# Side-chain swaps in a minibinder against sirohydrochlorin cobaltochelatase

The target was sirohydrochlorin cobaltochelatase from Pirellulaceae.

Target sequence: MNSPASIDVNVSPGQSTAAGLLLIGHGTRDQTGTDQFFELGRILADRLGSVPVAVSLLEFQEPTIPQAFQELIDRGVQRVHVAPLLLFAAGHAKDDIPAIIRQCIGESPEVTTEQSRPLSRHPSIVELMVERISESLAMTNSPPSRTALIAVGRGSRWPCASTDMRMLTEIVAQRFAFAASATAFYAMASPSLPEVIDQVAGSGQFDSIVIHPHLLFEGRLYQAIMDQVNEAGMKHADVKFIVSNYLGPHANVADAIIDRSGLGATQNPERA

Starting binder, the first template: NEEAEKIYKKLRALVDQGKYEEAYEALQDFENEFYKKHGEEEAEEVILELKKLQLALLIEARKRAQ

Modelled complex:
Amino acid sequence: MNSPASIDVNVSPGQSTAAGLLLIGHGTRDQTGTDQFFELGRILADRLGSVPVAVSLLEFQEPTIPQAFQELIDRGVQRVHVAPLLLFAAGHAKDDIPAIIRQCIGESPEVTTEQSRPLSRHPSIVELMVERISESLAMTNSPPSRTALIAVGRGSRWPCASTDMRMLTEIVAQRFAFAASATAFYAMASPSLPEVIDQVAGSGQFDSIVIHPHLLFEGRLYQAIMDQVNEAGMKHADVKFIVSNYLGPHANVADAIIDRSGLGATQNPERA
Amino acid sequence: NEEAEKIYKKLRALVDQGKYEEAYEALQDFENEFYKKHGEEEAEEVILELKKLQLALLIEARKRAQ
């Protein structure tokens, strides 16, 4: 903070540890997805109470990361928890965001930062996946023994991210006793969603296929997945395709962010 | 790695008991501690192998339950 040669001011405990959360979204031109990101920021702020939360976007829209960083400083924050909003590891969290944060620290050198890891396999995310799939099952009469699950991740060049997506598929499938489960990726990893659909639907073994798009918000990727499923429905008319909702701005996502940041040692919804 | 062998035995025991979510969470806890000790680059390769092993355990267990 200031020079160790203090000016005879009584410093209250905790002033050097005033914490705040900087939530960083990638950014999108899709307004619905942007509104959902800001809604998640509001949910975070409500759950963190007096701990300041500032939201920011890496690209396309304001607030920018420097703007949100300065907002936290203006509110008295001395320790910024940098929370890139990621289901899985991505390049911008490893390169772009740290570089921008270093520049922000250069202009405010008494502020410390630490960057949280992606949400990945957080238990709150698993529970939300279960909730979204359960909601979609209300639309079908097919028994689990005649139903397959296909979970669709964005895809990643990092093997840990792809493996995490596969683990999520399997742990969630255990909850539903589905006859089969498979993981598909939209990009950068194999297999693709059309490939997995053709294999599963083409087997003739299932009356229904539940597609879970493992995405945070509305956007182009969700719409592209819906288009692929619609095309599959025309090709495989003997199978009912049911698409669960994406995760969305939900308290479970906020709890995972808080836990990853270390601001709440345990953010179990049942504890509240 | 000796730490990795210990956690894998724990993961296997939990999966054999049908405690799939406990095994899943135990690996996540180990992962968090291991990254703190060893840094990201060194830890990532070990963690990836553990994840692959746990994935195989989960798939095997589901097939047995069919």

All structures and changes in binding described here were predicted by computation, and none was measured.

## 1. Position 32

The first candidate carried histidine in place of Asn32, a binder residue in helix 2 with no consistent target contact. Once histidine was introduced, predicted binding became far weaker. The binder could not be placed reliably, and the contacts offered no explanation.

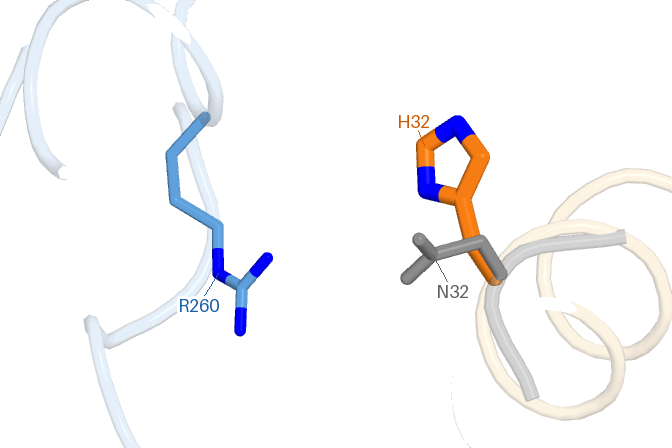
Histidine (orange) in place of Asn32 (gray), overlaid on the template's pose, with target Arg260 (blue). The close-ups each come from a single predicted structure, whose polar contacts are dashed; a bond that most other predictions lack is treated as absent in the text.

## 2. Positions 31 and 51

Valine in place of Glu31 was paired with glutamine in place of Lys51. The glutamate had formed salt bridges with target Arg117 and Arg121; the lysine, in helix 3, had bridged to target Asp164 and touched Thr163 and Met167. The pair was predicted to be strongly unfavorable for binding. No dependable complex emerged, possibly because those bridges were lost, but neither swap could be blamed individually.

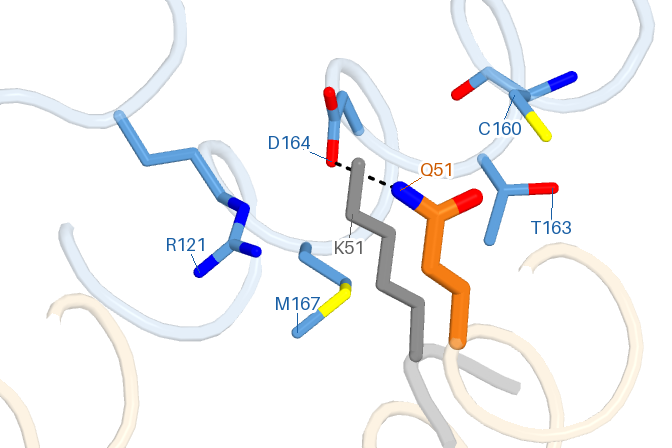
Glutamine in place of Lys51, with target Arg121, Cys160, Thr163, Asp164 and Met167.

## 3. Position 55

Tryptophan was put in place of Leu55, which lay in helix 3 against target Arg166 and Met167. Checked in silico, it looked like a downgrade. Tryptophan kept the same partners, while binder Arg62 left target Gln174, suggesting that the bulk disturbed nearby packing.

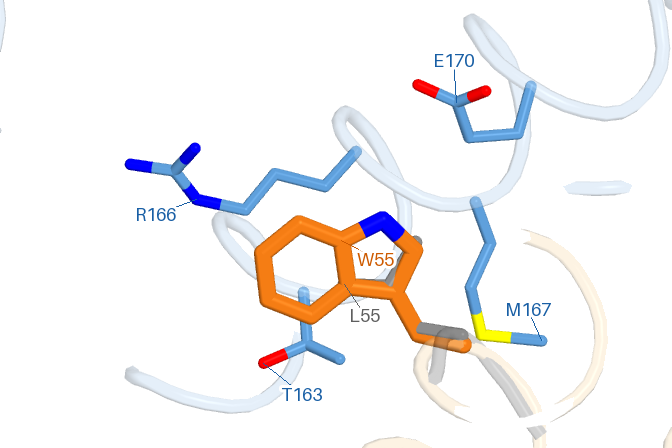
Tryptophan in place of Leu55, with target Thr163, Arg166, Met167 and Glu170.

## 4. Position 62

Alanine stood in place of Arg62, which had reached from helix 3 to form a salt bridge with target Glu170, touch Gln174 and hydrogen-bond to Ser181. The model suggested a less potent binder than the template. Alanine made no lasting contact, the binder shifted, and packing against target Pro123 and Val126 was lost. Arginine had probably anchored this end of the helix.

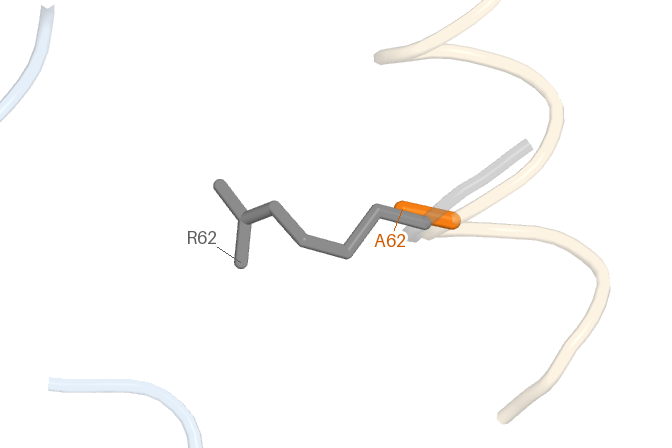
Alanine in place of Arg62, with the template overlaid on the new pose and no target residue near enough to draw.

## 5. Position 21

This candidate had aspartate in place of Glu21, a helix 2 residue that bridged to target Arg175 and rested on Ile171, near the like-charged Glu127. With aspartate introduced, the modelled binder became weaker. The bridge survived but the Ile171 contact did not, so side-chain length appeared to matter beyond charge alone.

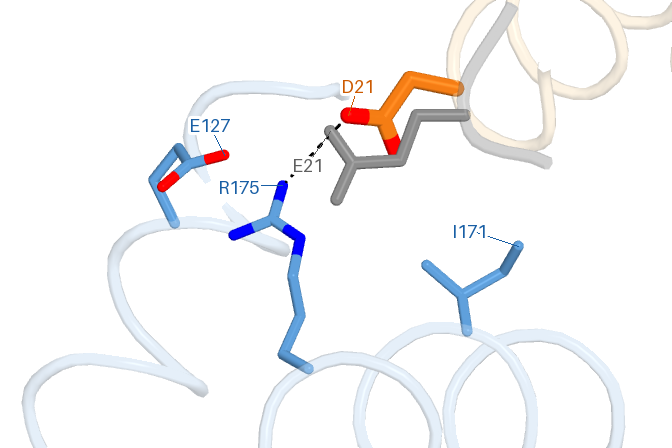
Aspartate in place of Glu21, with target Glu127, Ile171 and Arg175.

## 6. Position 55

Phenylalanine was tried in place of Leu55, the neighbor of target Arg166 and Met167. The swap was computed to be unfavorable for binding. The ring additionally reached target Glu170, while binder Glu31 lost its bridge to target Arg117. Both aromatic results suggested that this surface better suited a smaller, aliphatic side chain.

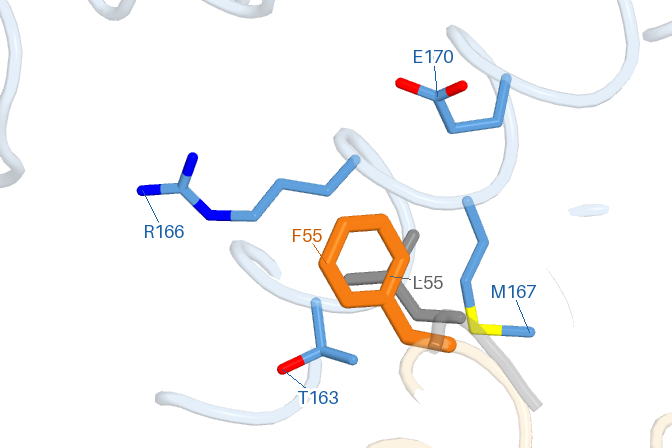
Phenylalanine in place of Leu55, with target Thr163, Arg166, Met167 and Glu170.

## 7. Position 27

Glutamine went in place of Leu27, in helix 2, which only grazed target Arg121 and Met167. In silico, the candidate looked like a step down. Glutamine merely brushed Arg121, and the binder sat differently. Leucine may have supported the original arrangement through hydrophobic packing that an amide could not supply.

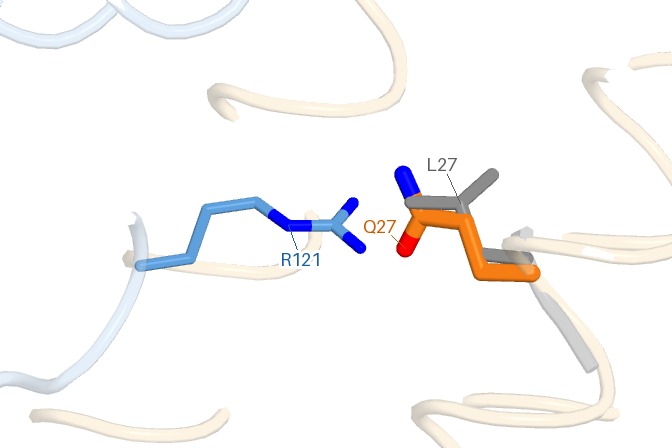
Glutamine in place of Leu27, with target Arg121 and the template overlaid on the new pose.

## 8. Position 62

Leucine was put in place of Arg62, the partner of target Glu170, Gln174 and Ser181. Relative to the template, this was expected to render the binder less potent. Like alanine, leucine found no stable contact, implying that this polar patch called for arginine's reach and charge.

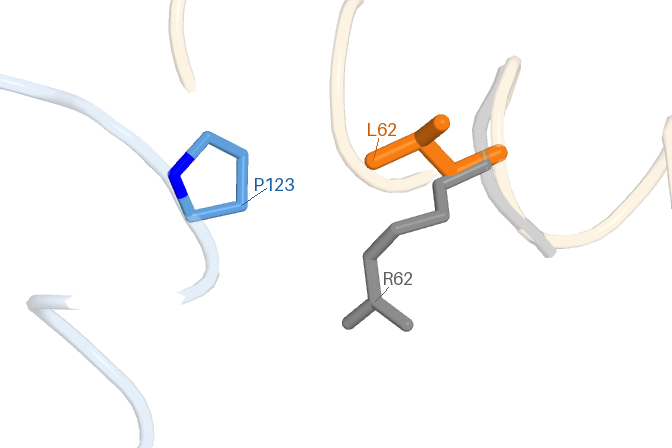
Leucine in place of Arg62, with target Pro123 and the template overlaid on the new pose.

## 9. Position 40

Aspartate stood in place of Glu40, which had formed a salt bridge from helix 3 to target Lys94. Once it was introduced, the candidate became a tighter predicted binder and was adopted as the template. Aspartate had no persistent target contact, and the binder also lost Glu31's bridge to target Arg117 and Arg62's contact with target Gln174. These losses did not explain the gain.

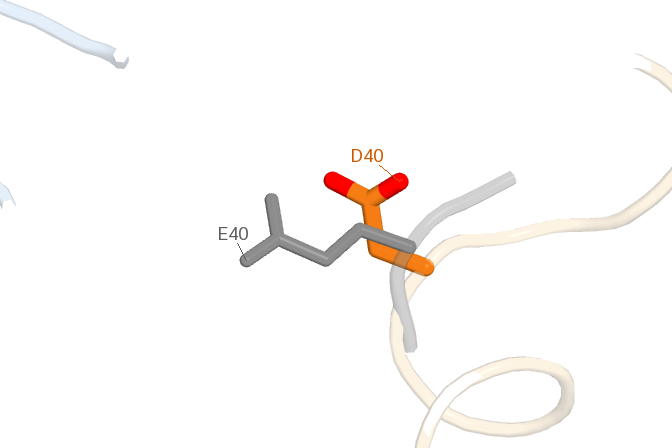
Aspartate in place of Glu40, with the earlier template overlaid on the new pose and no target residue near enough to draw.

## 10. Position 51

Glutamate was tried in place of Lys51, which bridged to target Asp164 and touched Cys160, Thr163 and Met167, near the like-charged Arg121. The reversal was highly unfavorable for predicted binding. No reliable binding arrangement was found, plausibly because attraction to Asp164 had become repulsion.

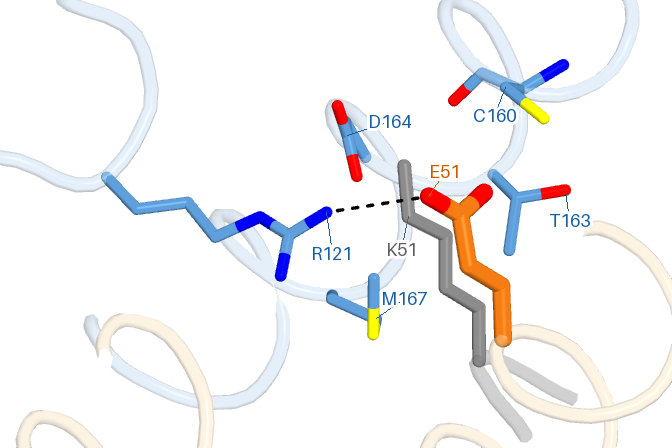
Glutamate in place of Lys51, with target Arg121, Cys160, Thr163, Asp164 and Met167.

## 11. Position 54

This candidate carried phenylalanine in place of Gln54, a helix 3 residue resting on target Met167. Checked computationally, it looked like an upgrade and became the template. Phenylalanine kept that contact, binder Leu27 now joined it on Met167, and binder Glu21 gained a hydrogen bond to target Gln174. An aromatic ring probably suited methionine's nonpolar, sulfur-containing side chain better than an amide did.

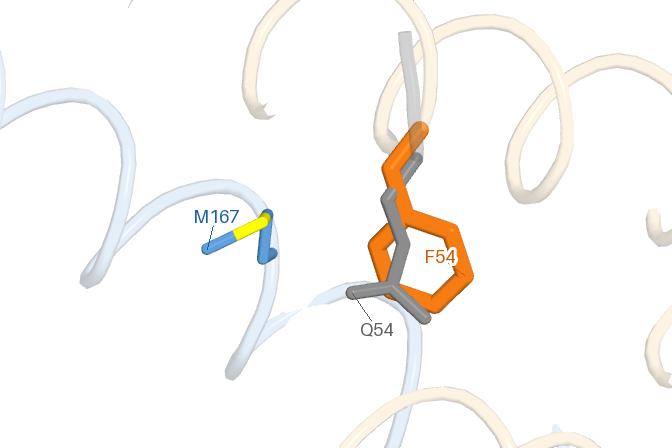
Phenylalanine in place of Gln54, with target Met167.

## 12. Positions 25 and 51

Isoleucine in place of Glu25 accompanied glutamine in place of Lys51. The glutamate, in helix 2, had only skimmed target Pro123; the lysine had bridged to target Asp164 and touched Thr163 and Met167, near Arg121. Together the swaps were predicted to render the binder more potent, and both entered the template.

Isoleucine lay against target Arg121 and Pro123, and glutamine against target Cys160, Thr163 and Met167. New hydrogen bonds linked binder Tyr24 to target Asp164 and binder Gln28 to the backbone of target Ser120. Added packing and less repulsion from Arg121 may both have helped, though neither swap was isolated. Glutamine was evidently tolerable here, which cast suspicion on the valine in candidate 2, although the templates differed.

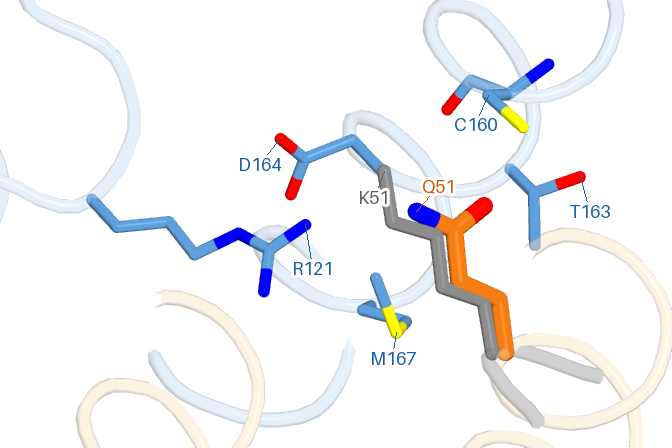
Glutamine in place of Lys51, with target Arg121, Cys160, Thr163, Asp164 and Met167.

## 13. Position 31

Tryptophan went in place of Glu31, which still bridged to target Arg121. Once it was introduced, the modelled binder became weaker. The ring spread across target Arg121, Trp158, Cys160 and Asp164, but the wider contact apparently did not repay the lost charge pairing.

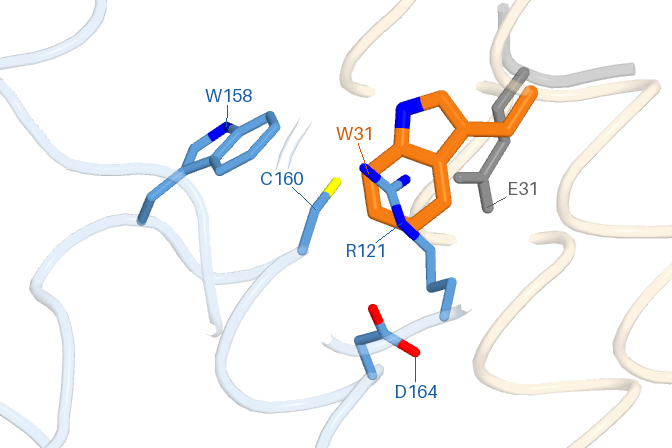
Tryptophan in place of Glu31, with target Arg121, Trp158, Cys160 and Asp164.

## 14. Position 31

Glutamine was put in place of Glu31, the salt-bridge partner of target Arg121. The swap was predicted to be unfavorable for binding. Glutamine scarcely reached that arginine, and binder Arg62 lost its hydrogen bond to target Ser181. Since glutamine and glutamate are similar in size, the negative charge was probably what mattered.

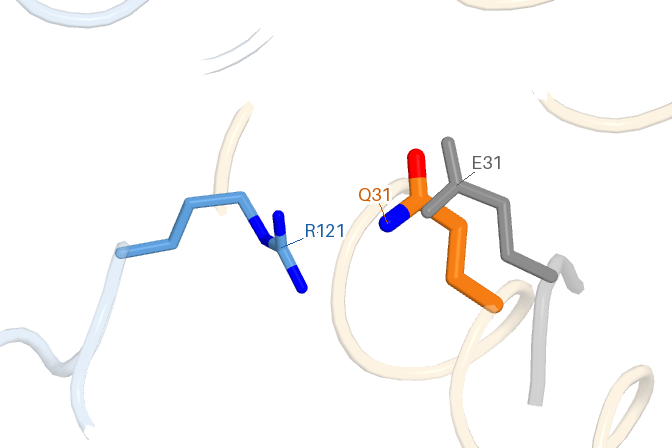
Glutamine in place of Glu31, with target Arg121.

## 15. Position 51

Leucine stood in place of Gln51, which touched target Cys160, Thr163 and Met167. Checked in silico, it looked like a severe downgrade. Leucine retained only Met167, and binder Tyr24 lost a hydrogen bond to target Asp164 and its own contact with Met167, although the binder gained contacts with target Arg117 and Glu170. A wholly nonpolar side chain may have been ill suited to the charged surroundings.

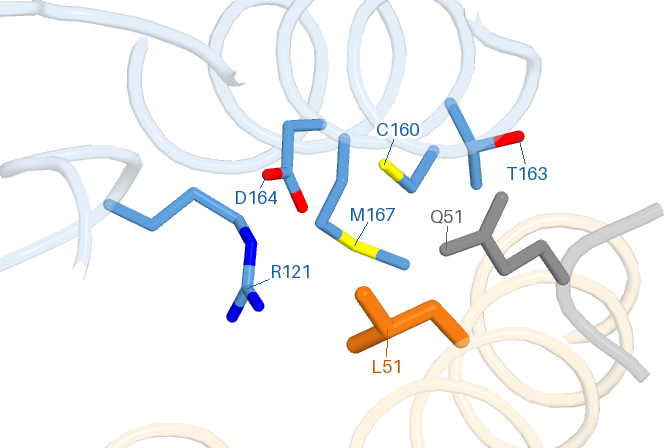
Leucine in place of Gln51, with target Arg121, Cys160, Thr163, Asp164 and Met167.

## What the predictions favored

Candidate 12 was the best design, with far better predicted binding than the start. It carried Ile25, Asp40, Gln51 and Phe54.

Final sequence: NEEAEKIYKKLRALVDQGKYEEAYIALQDFENEFYKKHGDEEAEEVILELQKLFLALLIEARKRAQ

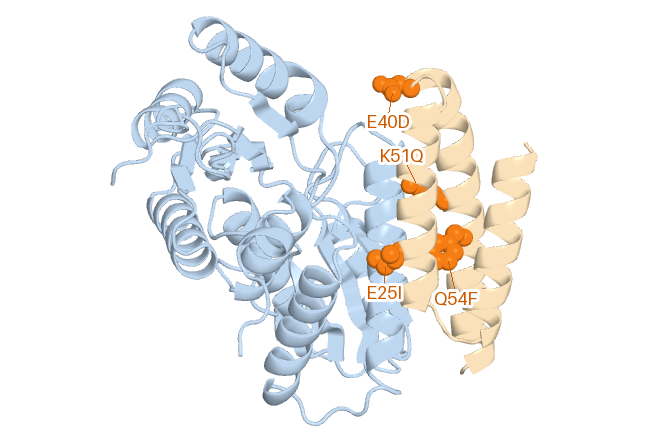
The final complex, with the target pale blue, the binder pale orange and the side chains that differ from the start as orange spheres.

The predictions favored a binder whose helices 2 and 3 gathered around target Met167, using Tyr24, Leu27, Gln51, Phe54, Leu55 and Leu58; Tyr24 and Leu58 were never varied. They preferred an aromatic ring at 54 and leucine at 27 and 55. Around this core they favored three salt bridges, from binder Glu21, Glu31 and Arg62 to target Arg175, Arg121 and Glu170, respectively. Position 51 suited a polar, non-acidic side chain, with glutamine favored alongside isoleucine at 25. Aspartate was preferred at 40 and asparagine at 32, for reasons the contacts left unclear.

The swaps most strongly disfavored were glutamate or leucine at 51, histidine at 32, and valine at 31 paired with glutamine at 51. The predictions also argued against aromatic bulk at 55, an amide at 27, a shorter acid at 21, and removing the charge at 31 or 62.